The target is DNA-directed RNA polymerase subunit Rpo5: MKFKLQDHMLVPKHEVLSKEEAEELLKILGIGKEQLPKIKADDPIAKEIGAKPGDIVKITRKSLTAGESVFYRLVV

The starting binder is a nanobody: EVQLVESGGGVVQPGGSLRLSCAASGFTLSTYIMAWYRQAAGIERELIASITMGGSTNYVDSVKGRFTISRDNSENTMYLQMNSLRAEDTGLYYCARIYLYDGRYAYWGQGTLVTVSS

Predicted structure:
């Protein structure tokens, strides 16, 4: 079995949004994509999921104390 | 299990006010983007307002200055204060926990009906 960063229990799940989902997110938030927090395209997790500059990544973090949290970042 | 229960709808005259509530259970409301949508007869659900984890808000132009989204994290409840109501505000109002992946929209409640009529 090959190791993937996303398979590790300590790494939040990262998923690339479709163009339609990214557009909907920005509409819901009322912002431009450049107003999102950033993740670099050369980040190991961004490379693993195939994220390219301009993509928006959904990040899901689970913790025993706070439960599930969902974040969004622009790949740069 | 995730549940969202809307309440506070009713019949009101033009220019009147209503406050909608969305009680959340099965998750912590403040760790998601939350939103209000409305649906008039024969029309798709439309975004009204949103609130982020950090408390930033957004409103569509048709409700800016009249509607206020807010939340009370201690009650795990989101609100929509609706002032200066107009006939075009009539519809079924839904709260939503935003979930954007693989064509999925959100978790929805059953809605609360708002009717603005003289």
């Amino acid at each position: 079995m090959k190791f993937k960063l996303q398979d590790h229990m300590l790494v939040p799940k990262h998923e690339v949004l479709s163009k339609e989902e990214a557009e909907e997110l920005l509409k819901i938030l009322g912002i431009g994509k450049e107003q999102l927090p950033k993740i670099k395209a050369d980040d190991p997790i961004a490379k693993e999921i195939g994220a390219k500059p301009g993509d928006i990544v959904k990040i899901t973090r689970k913790s025993l104390t706070a439960g599930e949290s969902v974040f969004y970042r622009l790949v740069v | 299990e995730v549940q969202l229960v809307e309440s506070g709808g009713g019949v009101v005259q033009p220019g009147g006010s209503l406050r909608l509530s969305c009680a959340a259970s099965g998750f912590t409301l403040s760790t998601y983007i939350m939103a209000w949508y409305r649906q008039a007869a024969g029309i798709e659900r439309e975004l009204i307002a949103s609130i982020t984890m950090g408390g930033s808000t957004n409103y569509v132009d048709s409700v800016k200055g009249r509607f206020t989204i807010s939340r009370d994290n201690s009650e795990n409840t989101m609100y929509l204060q609706m002032n200066s109501l107009r006939a075009e505000d009539t519809g079924l109002y839904y709260c939503a926990r935003i979930y954007l992946y693989d064509g999925r929209y959100a978790y929805w409640g059953q809605g609360t009906l708002v009717t603005v009529s003289s």

The site spans a helical stretch of Rpo5, where acidic E21 and E24 sit beside hydrophobic L25, I28 and L29, and strands carrying K58, E68, V70 and Y72. Mutations are always in the binder, numbered sequentially rather than by an antibody scheme. Each design is compared with its parent, the best design so far. Every structure and outcome here is computed, with nothing measured in a lab.

## Design 1: positions 58 and 102

What do N to D at position 58 and D to G at position 102 do to the strength of the complex?

Prediction: They weaken it greatly. In the parent, N58 in CDR2 hydrogen-bonds to the backbone of target I28, and the backbone of D102 in CDR3 bonds to target E21. The variant cannot be placed reliably, and either mutation could be responsible.

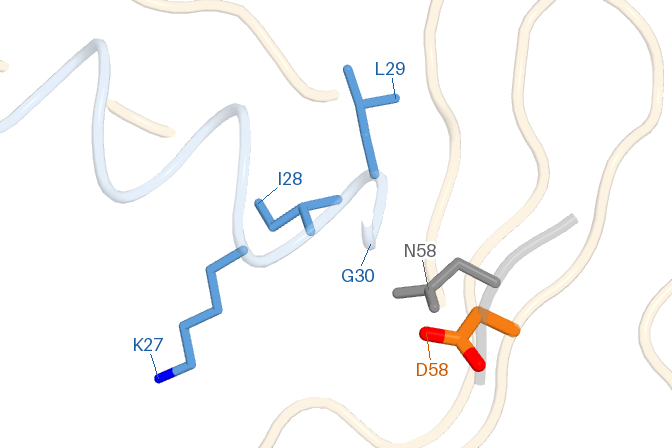
N to D at position 58 beside target K27 to G30, with the old side chain gray, the new one orange and the target blue. These views use one predicted model apiece and draw its polar contacts as dashes; the description keeps to bonds found in a majority of the models.

## Design 2: positions 58 and 98

Which way does binding move with N to W at position 58 and I to F at position 98?

Prediction: Sharply downward. Both original residues touch target I28. Two bulky rings may crowd it, though no dependable pose shows this.

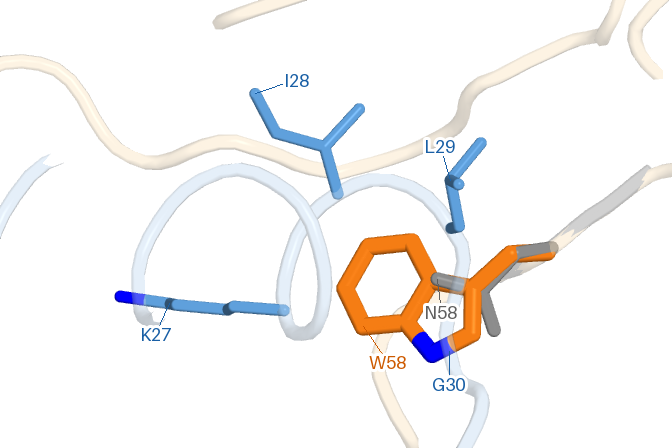
N to W at position 58, overlaid on the parent's pose near target I28 and L29.

## Design 3: positions 28 and 100

Is T to G at position 28 with L to Y at position 100 a gain-of-binding variant?

Prediction: No, it loses heavily, and its placement is uncertain. Binder T28 only grazes target A66, while L100 rests against target E24 and L25, making the larger tyrosine the likelier problem.

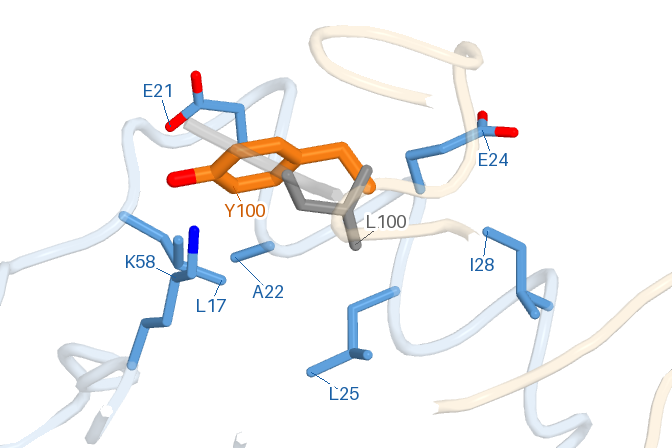
L to Y at position 100, overlaid on the parent's pose near target E24 and L25.

## Design 4: positions 58 and 98

How do N to Y at position 58 and I to A at position 98 alter recognition?

Prediction: It becomes far worse, with no convincing pose. Replacing asparagine's amide and shortening isoleucine may remove both polar and hydrophobic contact with target I28.

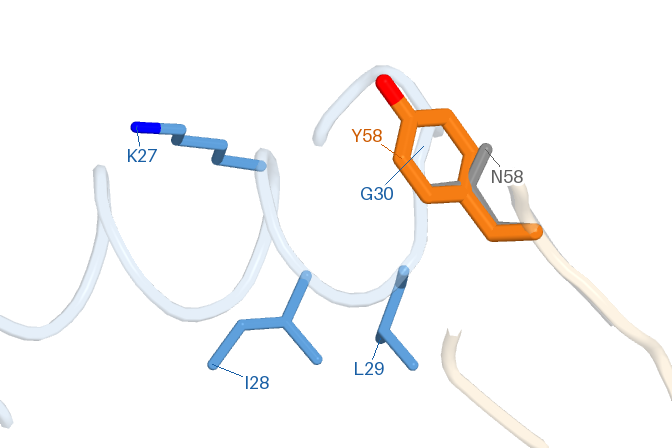
N to Y at position 58, overlaid on the parent's pose near target I28 and L29.

## Design 5: positions 31 and 53

Are T to N at position 31 and M to N at position 53 likely to strengthen binding?

Prediction: Yes. N31 in CDR1 keeps threonine's bonds to the backbone of target E68 and V70 and adds one to that of A66. N53 in CDR2 trades contact with target F71 for a bond to V70's backbone. Amides seem to suit this exposed main chain. Elsewhere, binder Y105 gains a bond to target E24, while binder G103 loses its bond to target E21. This becomes the parent.

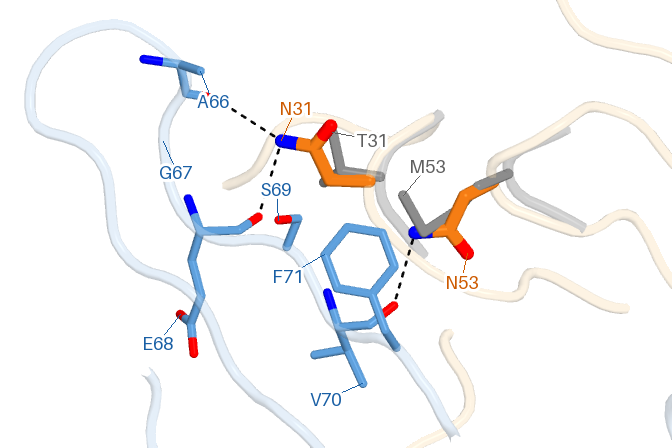
T to N at position 31 and M to N at position 53, along target A66 to F71.

## Design 6: positions 50 and 53

What do S to V at position 50 and N to V at position 53 do to the complex?

Prediction: They weaken it severely, leaving the pose unresolved. S50 and N53 bond to the target backbone at I28 and V70, respectively, which valine's side chain cannot do.

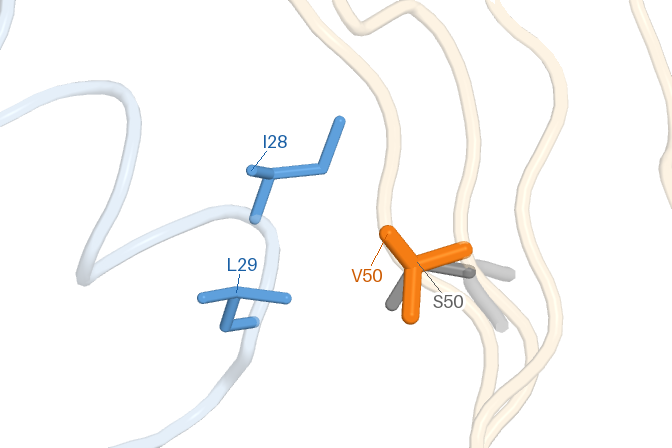
S to V at position 50, beside target I28 and L29.

## Design 7: positions 28 and 100

Where does binding go with T to Y at position 28 and L to N at position 100?

Prediction: Steeply downward, without a trustworthy pose. Binder T28 is peripheral, so the likelier cost is putting polar asparagine against hydrophobic target L25.

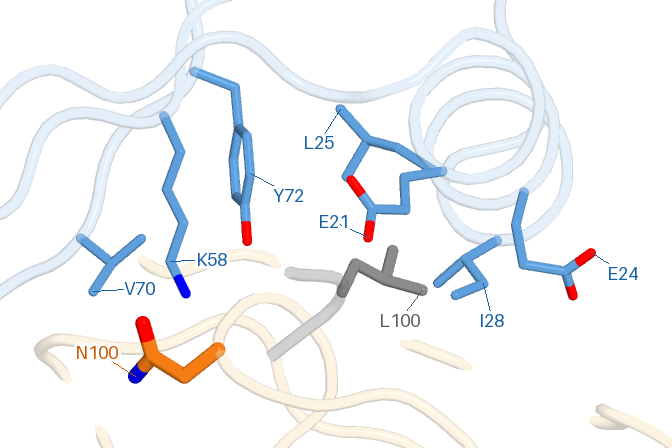
L to N at position 100, overlaid on the parent's pose near target E24, L25 and Y72.

## Design 8: positions 58 and 103

Do N to F at position 58 and G to V at position 103 bring a gain in binding?

Prediction: No, a large loss. Phenylalanine cannot make N58's bond to target I28, and valine may strain the loop near target E21. The structure is too uncertain to separate these explanations.

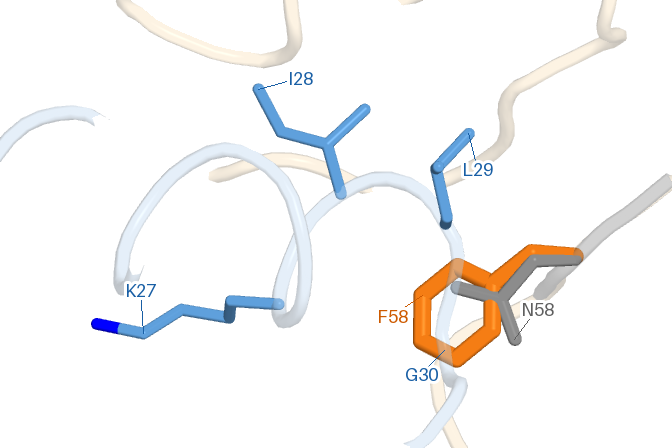
N to F at position 58, overlaid on the parent's pose near target I28 to G30.

## Design 9: positions 101 and 105

How does recognition respond to Y to R at position 101 and Y to L at position 105?

Prediction: It worsens greatly. In the parent's CDR3, Y101 lies against target E15 and Y105 bonds to target E24. With no reliable pose for the variant, the cause is unclear.

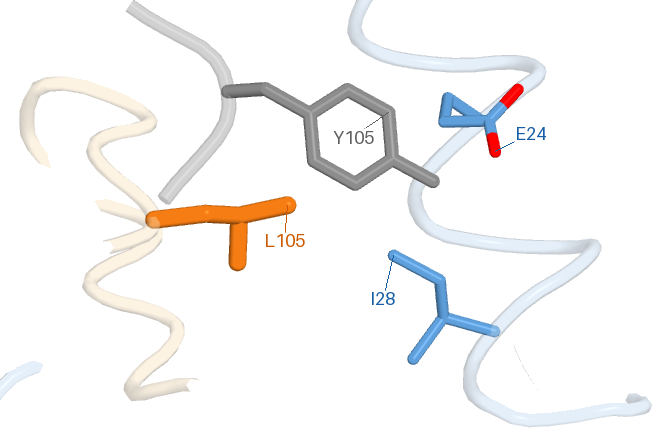
Y to L at position 105, overlaid on the parent's pose near target E24 and I28.

## Design 10: positions 58 and 99

Is binding likely to strengthen with N to F at position 58 and Y to D at position 99?

Prediction: Yes. Y99 bonds through its backbone to target K58 and Y72, whereas D99 forms a salt bridge with that lysine, a plausible source of the gain. F58 gives up the bond to target I28 and lies against L29 and G30. Binder G103 also regains its bond to target E21. Both mutations carry forward.

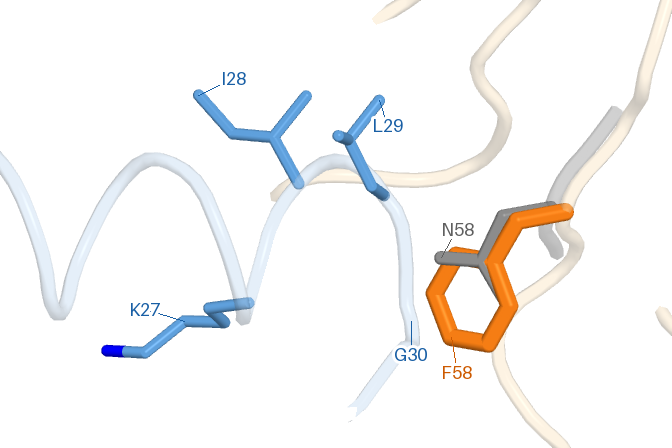
N to F at position 58, beside target K27 to G30.

## Design 11: positions 101 and 105

What do Y to S at position 101 and Y to L at position 105 do to the complex?

Prediction: They strengthen it. S101 gives up tyrosine's packing against target E15 and K58. L105 still touches target E24, but loses the bond to it and the contact with I28. Meanwhile, binder L100 gains contact with target L17 and E21, suggesting that smaller neighbours let it settle in. This is the new parent.

Design 9 shares L105, so its loss may reflect R101 or its different parent.

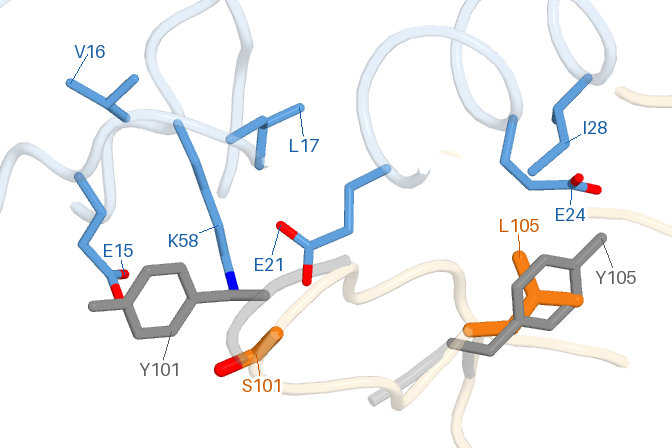
Y to S at position 101 and Y to L at position 105, near target E15, E21, E24 and K58.

## Design 12: positions 33 and 98

Which way does binding shift with I to L at both positions 33 and 98?

Prediction: Far downward. Residue 33 keeps target L29 but exchanges Y72 for I28, which residue 98 still touches. Binder D102 loses its bond to target E21, although S101 gains one to target K58. Side-chain shape appears to matter even when hydrophobicity is preserved.

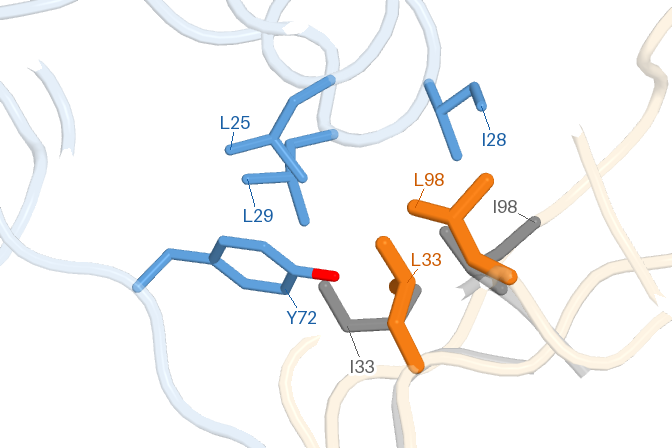
I to L at positions 33 and 98, near target L25, I28, L29 and Y72.

## Design 13: positions 58 and 101

Does F to V at position 58 with S to E at position 101 count as a gain in binding?

Prediction: No, it is a major loss, with no settled pose. Valine may cover target L29 and G30 less well, and glutamate may repel target E21.

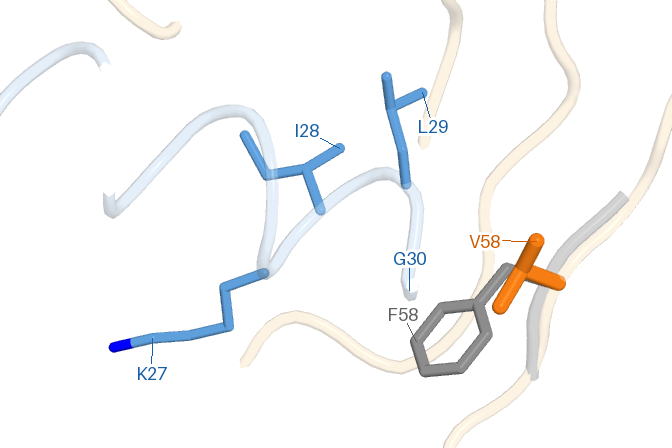
F to V at position 58, overlaid on the parent's pose near target L29 and G30.

## Design 14: positions 52 and 58

How do T to L at position 52 and F to N at position 58 affect recognition?

Prediction: It deteriorates sharply. N58 retains contact with target L29 and G30, while L52 presses against L29, which threonine only brushes. Binder N31 and N53 lose their bonds to target V70, and L100 loses target E24. The larger leucine may push the binder out of position.

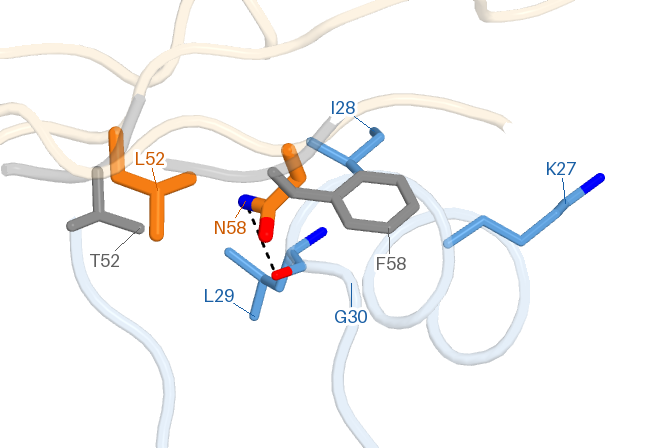
T to L at position 52 and F to N at position 58, beside target K27 to G30.

## Design 15: positions 32 and 52

Are Y to W at position 32 and T to K at position 52 likely to tighten binding?

Prediction: No, they probably weaken it greatly. Y32 bonds to both the side chain and backbone of target E68 and touches V70, whereas W32 finds no lasting contact. K52 reaches the backbone of target G30, and the binder adopts a different pose.

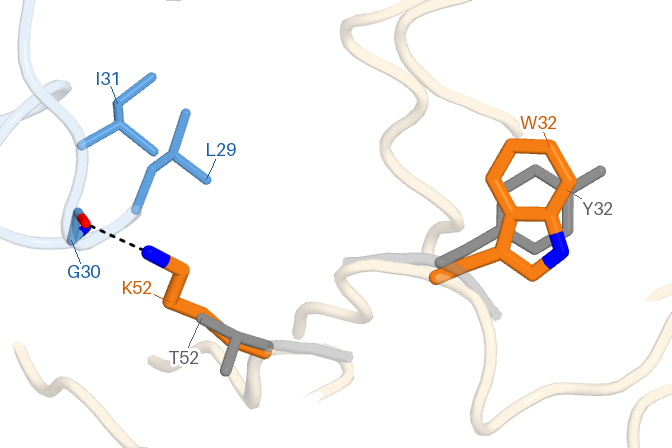
Y to W at position 32 and T to K at position 52, with the parent overlaid on the new pose near target L29 to I31.

## Design 16: positions 53 and 103

What happens to the complex with N to W at position 53 and G to H at position 103?

Prediction: It weakens. W53 touches target F71 in place of bonding to V70, and H103 loses glycine's bond to target E21. Binder L100 slips from target L17 and E21. A new bond from binder S101 to target K58 apparently cannot compensate.

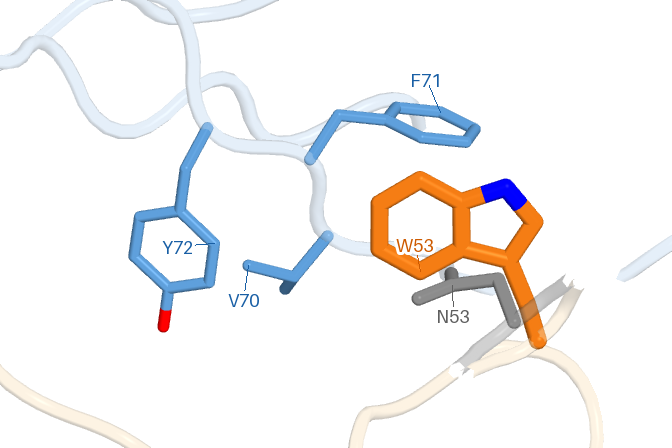
N to W at position 53, beside target V70, F71 and Y72.

## Design 17: positions 56 and 58

In which direction do S to T at position 56 and F to N at position 58 move binding?

Prediction: Neither way appreciably, so the parent stays. Neither residue at 56 engages the target steadily, and N58 regains the bond to target I28 while losing G30. Asparagine and phenylalanine thus look interchangeable here, which points toward D99 for design 10's gain, and V103 and L52 for the losses in designs 8 and 14.

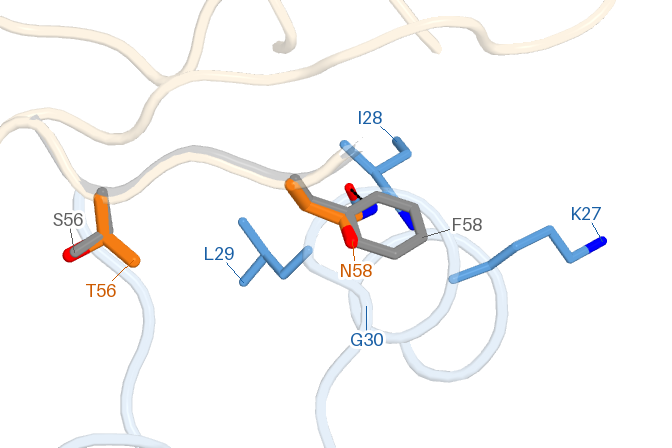
S to T at position 56 and F to N at position 58, beside target K27 to G30.

## Design 18: positions 32 and 100

Is Y to N at position 32 with L to I at position 100 a gain-of-binding variant?

Prediction: No, binding falls steeply and the pose is doubtful. Asparagine may be too short to replace tyrosine at target E68. Isoleucine may fit poorly where leucine nestles among target L17, E21, E24, L25 and Y72.

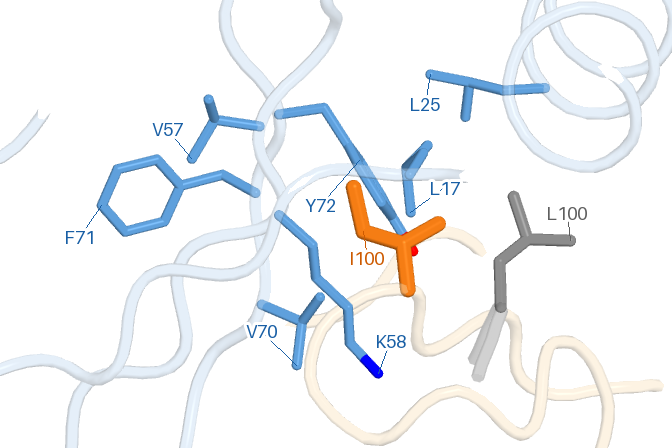
L to I at position 100, overlaid on the parent's pose near target L17, L25, K58 and Y72.

## Design 19: positions 32 and 50

How do Y to K at position 32 and S to V at position 50 change recognition?

Prediction: It becomes much worse, with no credible placement. Lysine could complement target E68's charge, but the pair removes a ring and the hydroxyls serving target E68 and I28, which probably costs more.

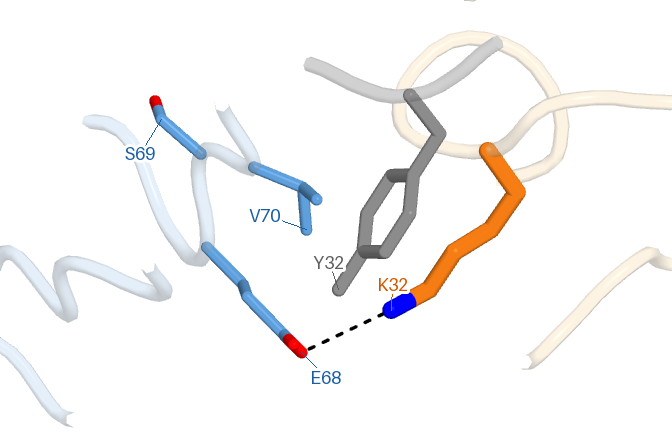
Y to K at position 32, beside target E68, S69 and V70.

## The resulting binder

Design 11 is best overall, with predicted binding far better than the start's. It carries N31 and N53 from design 5, F58 and D99 from design 10, and its own S101 and L105.

Its sequence is: EVQLVESGGGVVQPGGSLRLSCAASGFTLSNYIMAWYRQAAGIERELIASITNGGSTFYVDSVKGRFTISRDNSENTMYLQMNSLRAEDTGLYYCARIDLSDGRLAYWGQGTLVTVSS

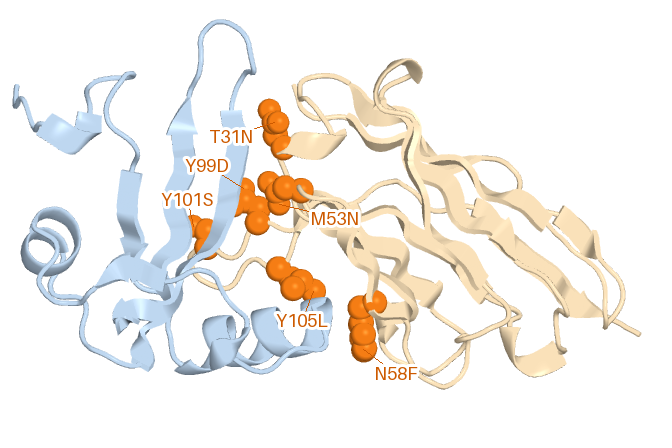
The final complex, with the target pale blue, the binder pale orange and side chains that differ from the start as orange spheres.

## What Rpo5 wants from a binder

Because mutations come in pairs, preferences at single positions are inferences. Along target A66 to V70, the predictions favor hydrogen-bonding side chains: asparagine at binder positions 31 and 53, and tyrosine at 32. Around target I28 and L29, they favor keeping the binder's hydrophobic I33, L47 and I98 and the small hydroxyl of S50, with either phenylalanine or asparagine at 58.

In CDR3, they favor aspartate at 99 facing target K58, and leucine at 100 against the target helix, with the smaller S101 and L105 nearby. The backbone of binder D102 and G103 holds target E21.

The predictions argue against added bulk at binder positions 52 and 103, removing hydrogen-bonding groups at 32, 50 and 53, and possibly long charged residues at 101. Even swaps between leucine and isoleucine at 33, 98 and 100 appear only in designs with much weaker predicted binding.